Substitutions in an antibody Fv against a DUF1844 domain-containing protein

The target is a DUF1844 domain-containing protein from Actinomycetota: MSGTSSDEARDIAEVPAVEVINTVAVHLLSAAAVKCGLADDPESQLDLDEARKLINALAGLVTASAPELGDHHARALRDGLRTVQLAFREASHFPDEPGKGPGEKWTGPVN

The starting Fv, with heavy (H:) and light (L:) chains each numbered sequentially and target residues left unprefixed, is: VH: EVQLVESGGGLVQPGKSLKLSCEASGFKFIIYIDHWVRQAPGRGLESVAYILGKRSLQKYADAVKGRFTVSRDNAKNLLFLQMNILKSEDTAMYYCARRNFGIIYWGQGTMVTVSS VL: DIQMTQSPSSLPASLGDRVTINCQASQDIDERLNWYQQKPGKAPKLLIYYADDLADGVPSRFSGSGSGRDSSFTISSLESEDIGSYYCQQNDQFPLTFGPGTKLEIK

Every structure and binding effect here is a computational prediction rather than a measurement.

If H:leucine 52 to tyrosine and H:leucine 57 to isoleucine are introduced, predicted binding is greatly impaired. In the starting design, these CDR-H2 leucines lie along a target helix, H:Leu52 against Thr83, Leu86 and Ala87 and H:Leu57 against Glu90. The variant cannot be placed reliably on the target, so no new contacts can explain the result, and the starting design remains the current lead.

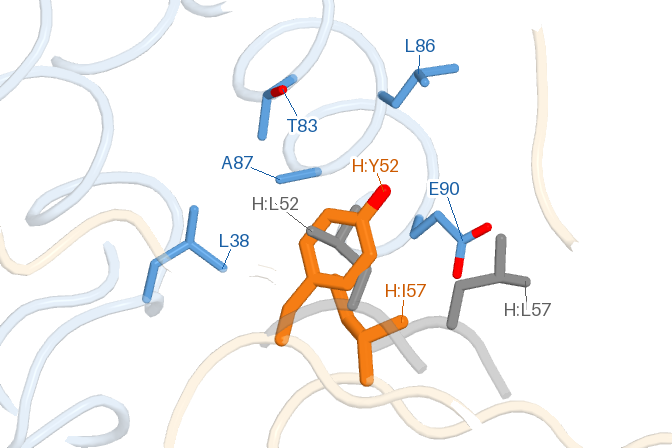
H:leucine 52 to tyrosine and H:leucine 57 to isoleucine near Thr83, Leu86 and Glu90, with old side chains gray, new ones orange and target residues blue. The close-ups each come from a single predicted structure, whose polar contacts are dashed; the discussion ignores those that don't recur across predictions.

The design with H:isoleucine 30 to threonine and H:isoleucine 31 to valine is predicted to underperform the current lead. In CDR-H1, H:Thr30 lets go of Ala33, while H:Val31 keeps Ala33 but no longer reaches Leu29 or Thr83. Smaller side chains probably cover this largely nonpolar surface less well.

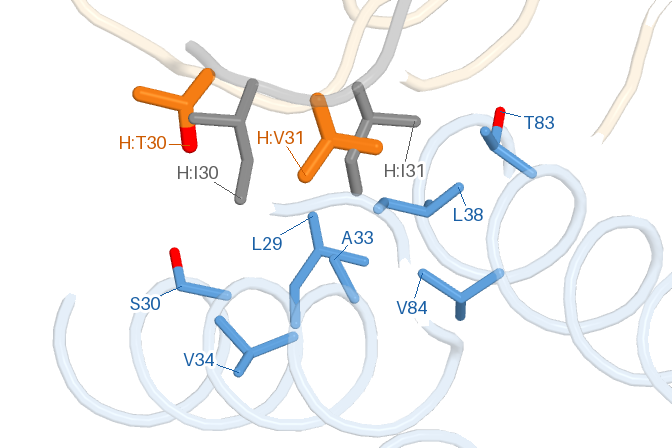
H:isoleucine 30 to threonine and H:isoleucine 31 to valine near Leu29, Ala33 and Thr83.

All told, the H:leucine 57 to methionine and L:glutamate 31 to phenylalanine variant is predicted to bind more strongly. H:Met57 keeps the contact with Glu90. In CDR-L1, L:Phe31 gives up a salt bridge with Arg75 to rest against Arg75 and Arg78, whose flat ends and long carbon chains can suit an aromatic ring. Nearby, L:Arg32 gains a salt bridge with Asp79 and L:Asp53 loses one with Arg75. The credit cannot be divided, and both substitutions enter the current lead.

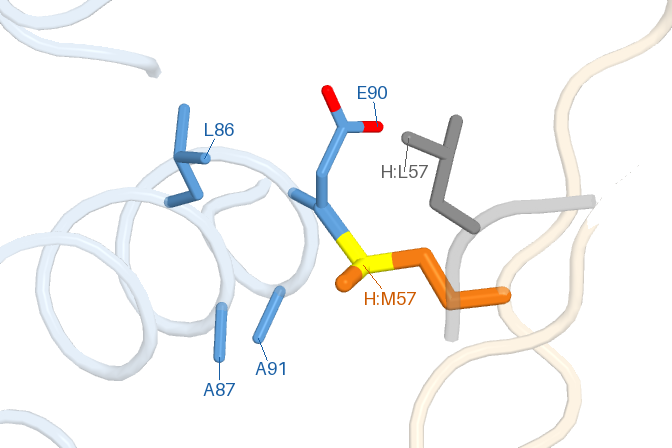
H:leucine 57 to methionine near Leu86, Ala87 and Glu90.

Looking at L:arginine 32 to tyrosine with L:proline 95 to leucine, the predicted verdict is strongly favorable. L:Arg32 pairs with Asp79 but also brings positive charge close to Arg82. The neutral L:Tyr32 lies against both, so relief of that repulsion may help, although H:Arg99 now sits near Arg82. Position 95 in CDR-L3 has no lasting target contact in either form, so any effect there is probably indirect. Both substitutions carry forward.

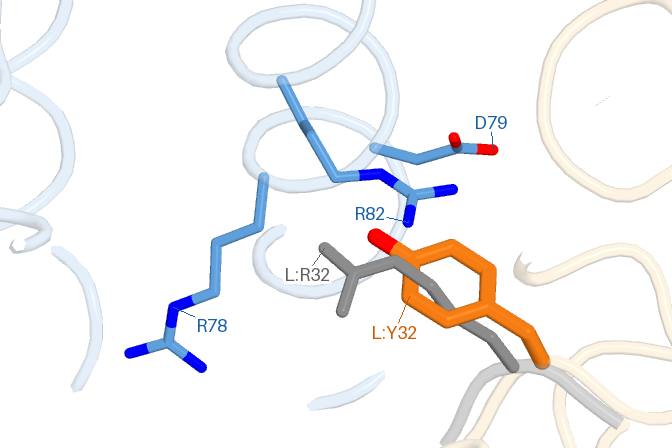
L:arginine 32 to tyrosine near Arg78, Asp79 and Arg82.

Binding with L:tyrosine 32 to proline and L:tyrosine 49 to threonine is predicted to worsen sharply. L:Tyr32 covers Asp79 and Arg82, and the framework residue L:Tyr49 meets His72, but neither replacement keeps hold of the target. Both probably lack the reach, and proline may also distort CDR-L1.

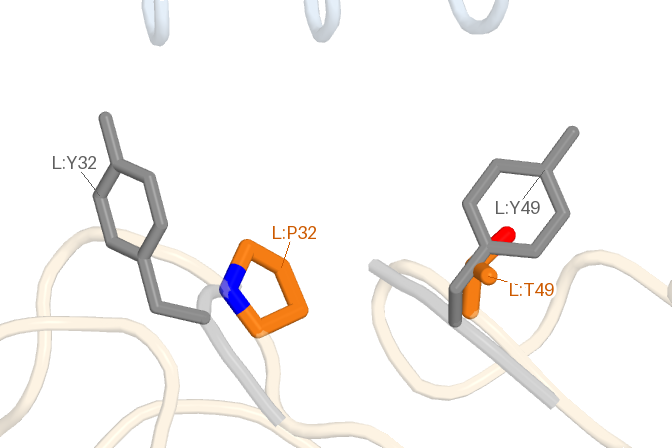
L:tyrosine 32 to proline and L:tyrosine 49 to threonine, with the old binder overlaid on the new pose and no target residue near enough to draw.

If H:glycine 53 to alanine and H:phenylalanine 101 to methionine are introduced, the prediction is a large impairment. H:Ala53 turns a glancing contact with the target's loop residue Leu38 into a firmer one. In CDR-H3, however, H:Phe101 spans Leu29, Ala76 and Gly80, and H:Met101 keeps only Gly80. Losing a ring that joins two helices is a plausible cause, though replacing glycine could also strain CDR-H2.

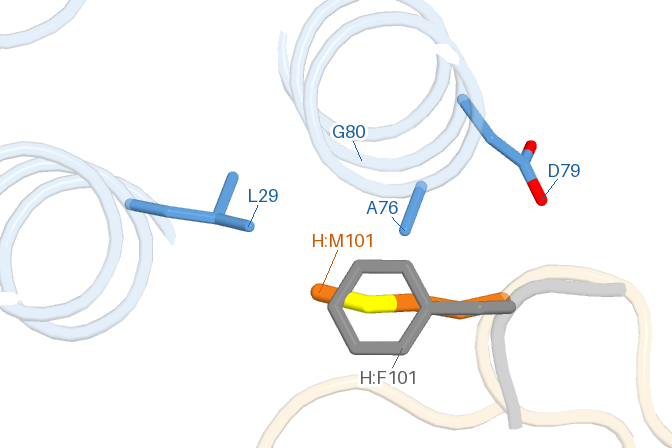
H:phenylalanine 101 to methionine near Leu29, Ala76 and Gly80.

The design with H:isoleucine 30 to threonine and H:leucine 52 to tryptophan falls short of the current lead in predicted binding. H:Ile30 rests on Ser30 and Ala33, whereas threonine only grazes Ala33 and Leu38. H:Leu52 now sits against Leu38, and tryptophan extends that to Thr83, Leu86 and Ala87. The wider footprint brings no net benefit, and the earlier setback with H:Thr30 makes the threonine a suspect.

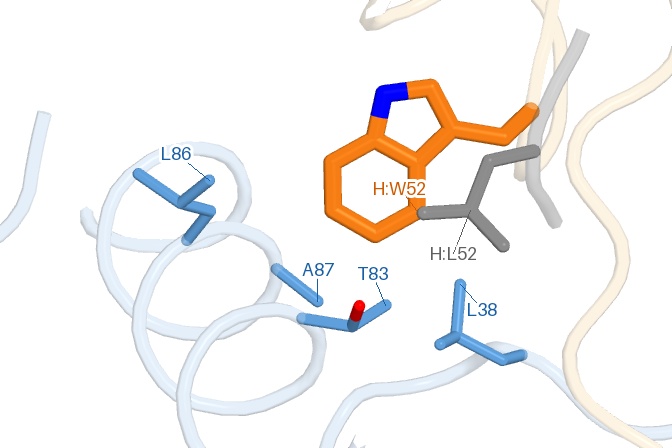
H:leucine 52 to tryptophan near Leu38, Thr83, Leu86 and Ala87.

All told, the H:isoleucine 31 to leucine and L:phenylalanine 31 to tyrosine variant is expected to bind about the same. H:Leu31 keeps Leu29 and Ala33 and adds Gly80, Thr83 and Val84, while L:Tyr31 stays on Arg75 and hydrogen bonds to its backbone. These gains may be offset by H:Ile30 leaving Ser30 and L:Tyr49 leaving His72. Neither substitution is kept.

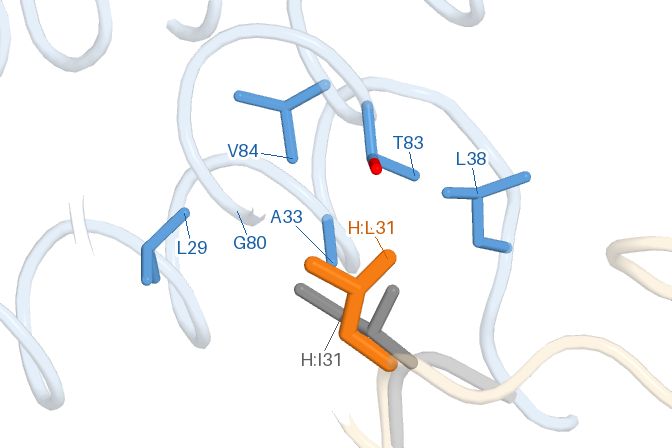
H:isoleucine 31 to leucine near Leu29, Ala33, Thr83 and Val84.

Looking at H:lysine 54 to glutamine with L:aspartate 92 to phenylalanine, the predicted verdict is favorable. In CDR-H2, H:Lys54 leans on Pro42, while glutamine merely brushes Asp40 and Pro42. In CDR-L3, L:Phe92 keeps the backbone hydrogen bond to Arg82 and trades the salt bridge for a ring against that arginine, which L:Tyr32 no longer covers. The framework residue H:Asn74 also gains a hydrogen bond to the Leu38 backbone. Either substitution could be responsible, and both join the current lead.

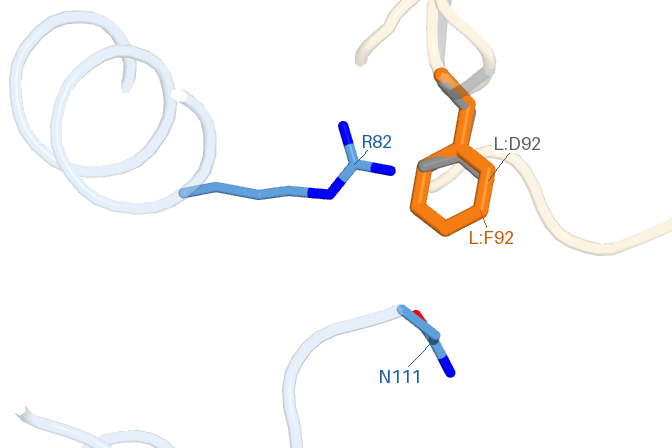
L:aspartate 92 to phenylalanine near Arg82 and Asn111.

Binding with H:leucine 52 to alanine and L:phenylalanine 31 to glutamate is predicted to worsen greatly. Alanine scarcely reaches Leu38, which leucine holds, and H:Asn74 loses its bond to that residue's backbone. L:Glu31 stays against Arg75 and restores the original salt bridge, but the pair still loses, perhaps because both positions give up nonpolar surface.

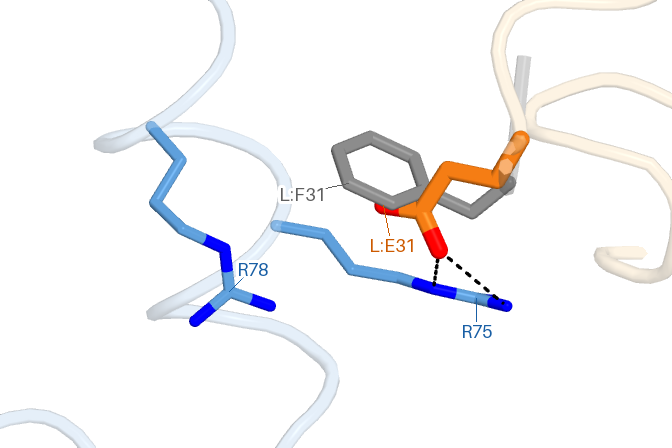
L:phenylalanine 31 to glutamate near Arg75 and Arg78.

If H:phenylalanine 29 to tryptophan and L:tyrosine 32 to tryptophan are introduced, predicted binding is essentially unchanged. H:Trp29 covers Val26, Leu29 and Ser30 just as phenylalanine does. L:Trp32 keeps the Asp79 contact, adds a hydrogen bond to it and reaches Arg82. Both sites seem to tolerate a larger ring, but the current lead stays.

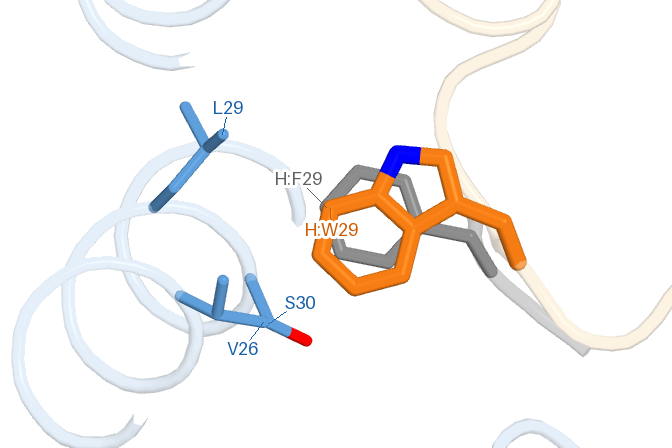
H:phenylalanine 29 to tryptophan near Val26, Leu29 and Ser30.

The design with L:phenylalanine 31 to histidine and L:tyrosine 32 to asparagine is predicted to trail the current lead by a wide margin. Histidine preserves the Arg75 contact, but asparagine only skims Asp79, where tyrosine lies firmly. Across the interface, H:Phe29 leaves Leu29 and H:Ile30 leaves Ser30 and Ala33. Smaller, more polar residues in CDR-L1 may therefore unsettle the heavy chain's fit too.

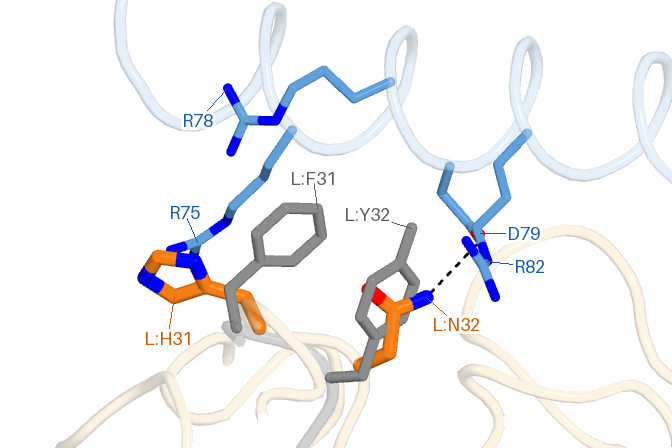
L:phenylalanine 31 to histidine and L:tyrosine 32 to asparagine near Arg75, Asp79 and Arg82.

All told, the H:phenylalanine 101 to lysine and L:phenylalanine 94 to leucine variant is predicted to bind more weakly. H:Phe101 sits on Leu29 and Ala76, and L:Phe94 in CDR-L3 on Thr83 and Leu86. Neither replacement maintains a target contact. Lysine's charge probably suits its nonpolar site poorly, and leucine may be too short for the other.

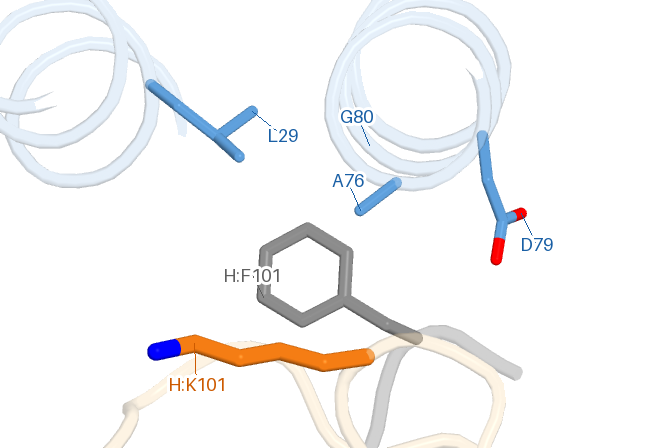
H:phenylalanine 101 to lysine near Leu29, Ala76 and Asp79.

Looking at H:leucine 52 to arginine with L:phenylalanine 94 to glutamine, the predicted verdict is unfavorable. H:Arg52 keeps Leu38, adds Ala87 and forms a salt bridge with Glu90. L:Gln94 loses the ring's hold on Thr83 and Leu86, only brushing Leu86 and Glu90, and H:Asn74 loses its hydrogen bonds to the Leu38 and Ala39 backbone. The new charge pair apparently cannot cover those losses.

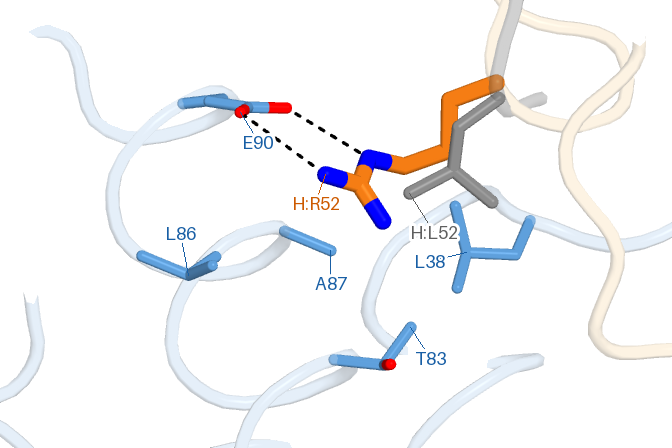
H:leucine 52 to arginine near Leu38, Ala87 and Glu90.

Binding with H:leucine 52 to tryptophan and L:tyrosine 50 to isoleucine is expected to worsen markedly. Tryptophan again reaches beyond Leu38, to Leu86 and Ala87. In CDR-L2, L:Tyr50 lies along Arg75, Ala76 and Asp79, with a backbone hydrogen bond to Arg75 and another hydrogen bond to Asp79. Isoleucine, lacking both ring and hydroxyl, only rests against Arg75. That loss likely matters, though the tryptophan may share the blame.

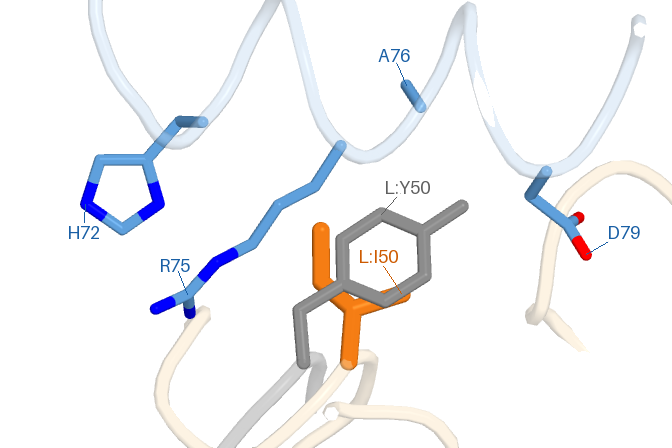
L:tyrosine 50 to isoleucine near Arg75, Ala76 and Asp79.

If H:glycine 102 to valine and L:tyrosine 32 to lysine are introduced, predicted binding is severely impaired. Valine in CDR-H3, like glycine, only grazes Asp79. L:Lys32 adds a salt bridge to tyrosine's Asp79 contact but puts positive charge beside Arg82, as the original arginine does. The binder shifts, with H:Phe29 leaving Leu29 and H:Ile30 leaving Ser30 and Ala33. Repulsion, or valine's constraint on the loop, could be the cause.

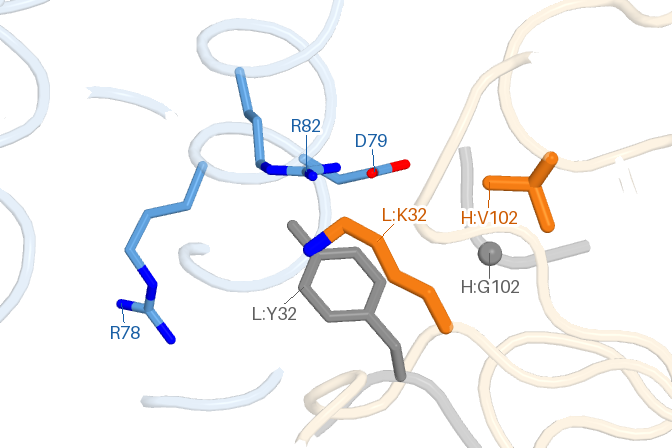
L:tyrosine 32 to lysine and H:glycine 102 to valine near Arg78, Asp79 and Arg82.

The best design overall carries H:Gln54, H:Met57, L:Phe31, L:Tyr32, L:Phe92 and L:Leu95. It has a confidently modelled interface and is predicted to bind far better than the starting Fv: VH: EVQLVESGGGLVQPGKSLKLSCEASGFKFIIYIDHWVRQAPGRGLESVAYILGQRSMQKYADAVKGRFTVSRDNAKNLLFLQMNILKSEDTAMYYCARRNFGIIYWGQGTMVTVSS VL: DIQMTQSPSSLPASLGDRVTINCQASQDIDFYLNWYQQKPGKAPKLLIYYADDLADGVPSRFSGSGSGRDSSFTISSLESEDIGSYYCQQNFQFLLTFGPGTKLEIK

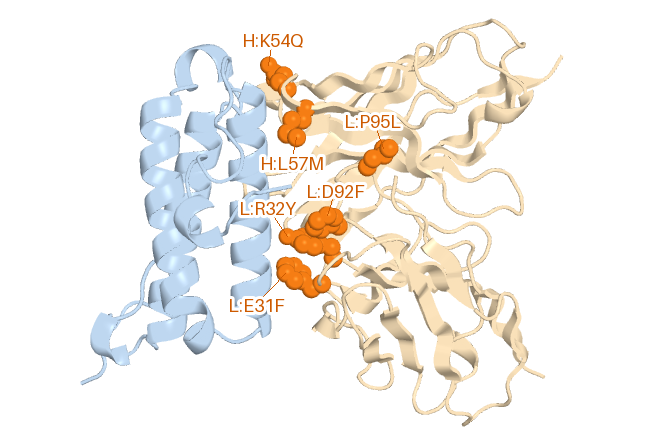
The final complex, with the target pale blue, the binder pale orange and side chains that differ from the start as orange spheres.

Since every design changes two positions, preferences for individual residues are inferences. Along the target's charged helix, the predictions favor aromatic side chains: L:Phe31 on Arg75, L:Tyr32 on Asp79, L:Phe92 on Arg82, L:Tyr49 on His72 and L:Tyr50 from Arg75 to Asp79. Salt bridges remain from H:Arg99 to Asp79 and from L:Asp52 to Arg75.

On the less polar surface, they favor rings at H:29, H:101 and L:94, covering Val26, Leu29, Ala76, Thr83 and Leu86. Sizeable aliphatic residues suit H:30 and H:31 around Ala33, H:52 against Leu38 and H:57 against Leu86 and Glu90, while H:Asn74 hydrogen bonds to the loop backbone at Leu38 and Ala39.

The predictions argue against shrinking these side chains, swapping the rings for non-aromatic residues, or placing positive charge at L:32 beside Arg82. Every design that replaces H:Leu52 or a glycine at H:53 or H:102 also fares worse, and an added contact or salt bridge is no guarantee of better predicted binding.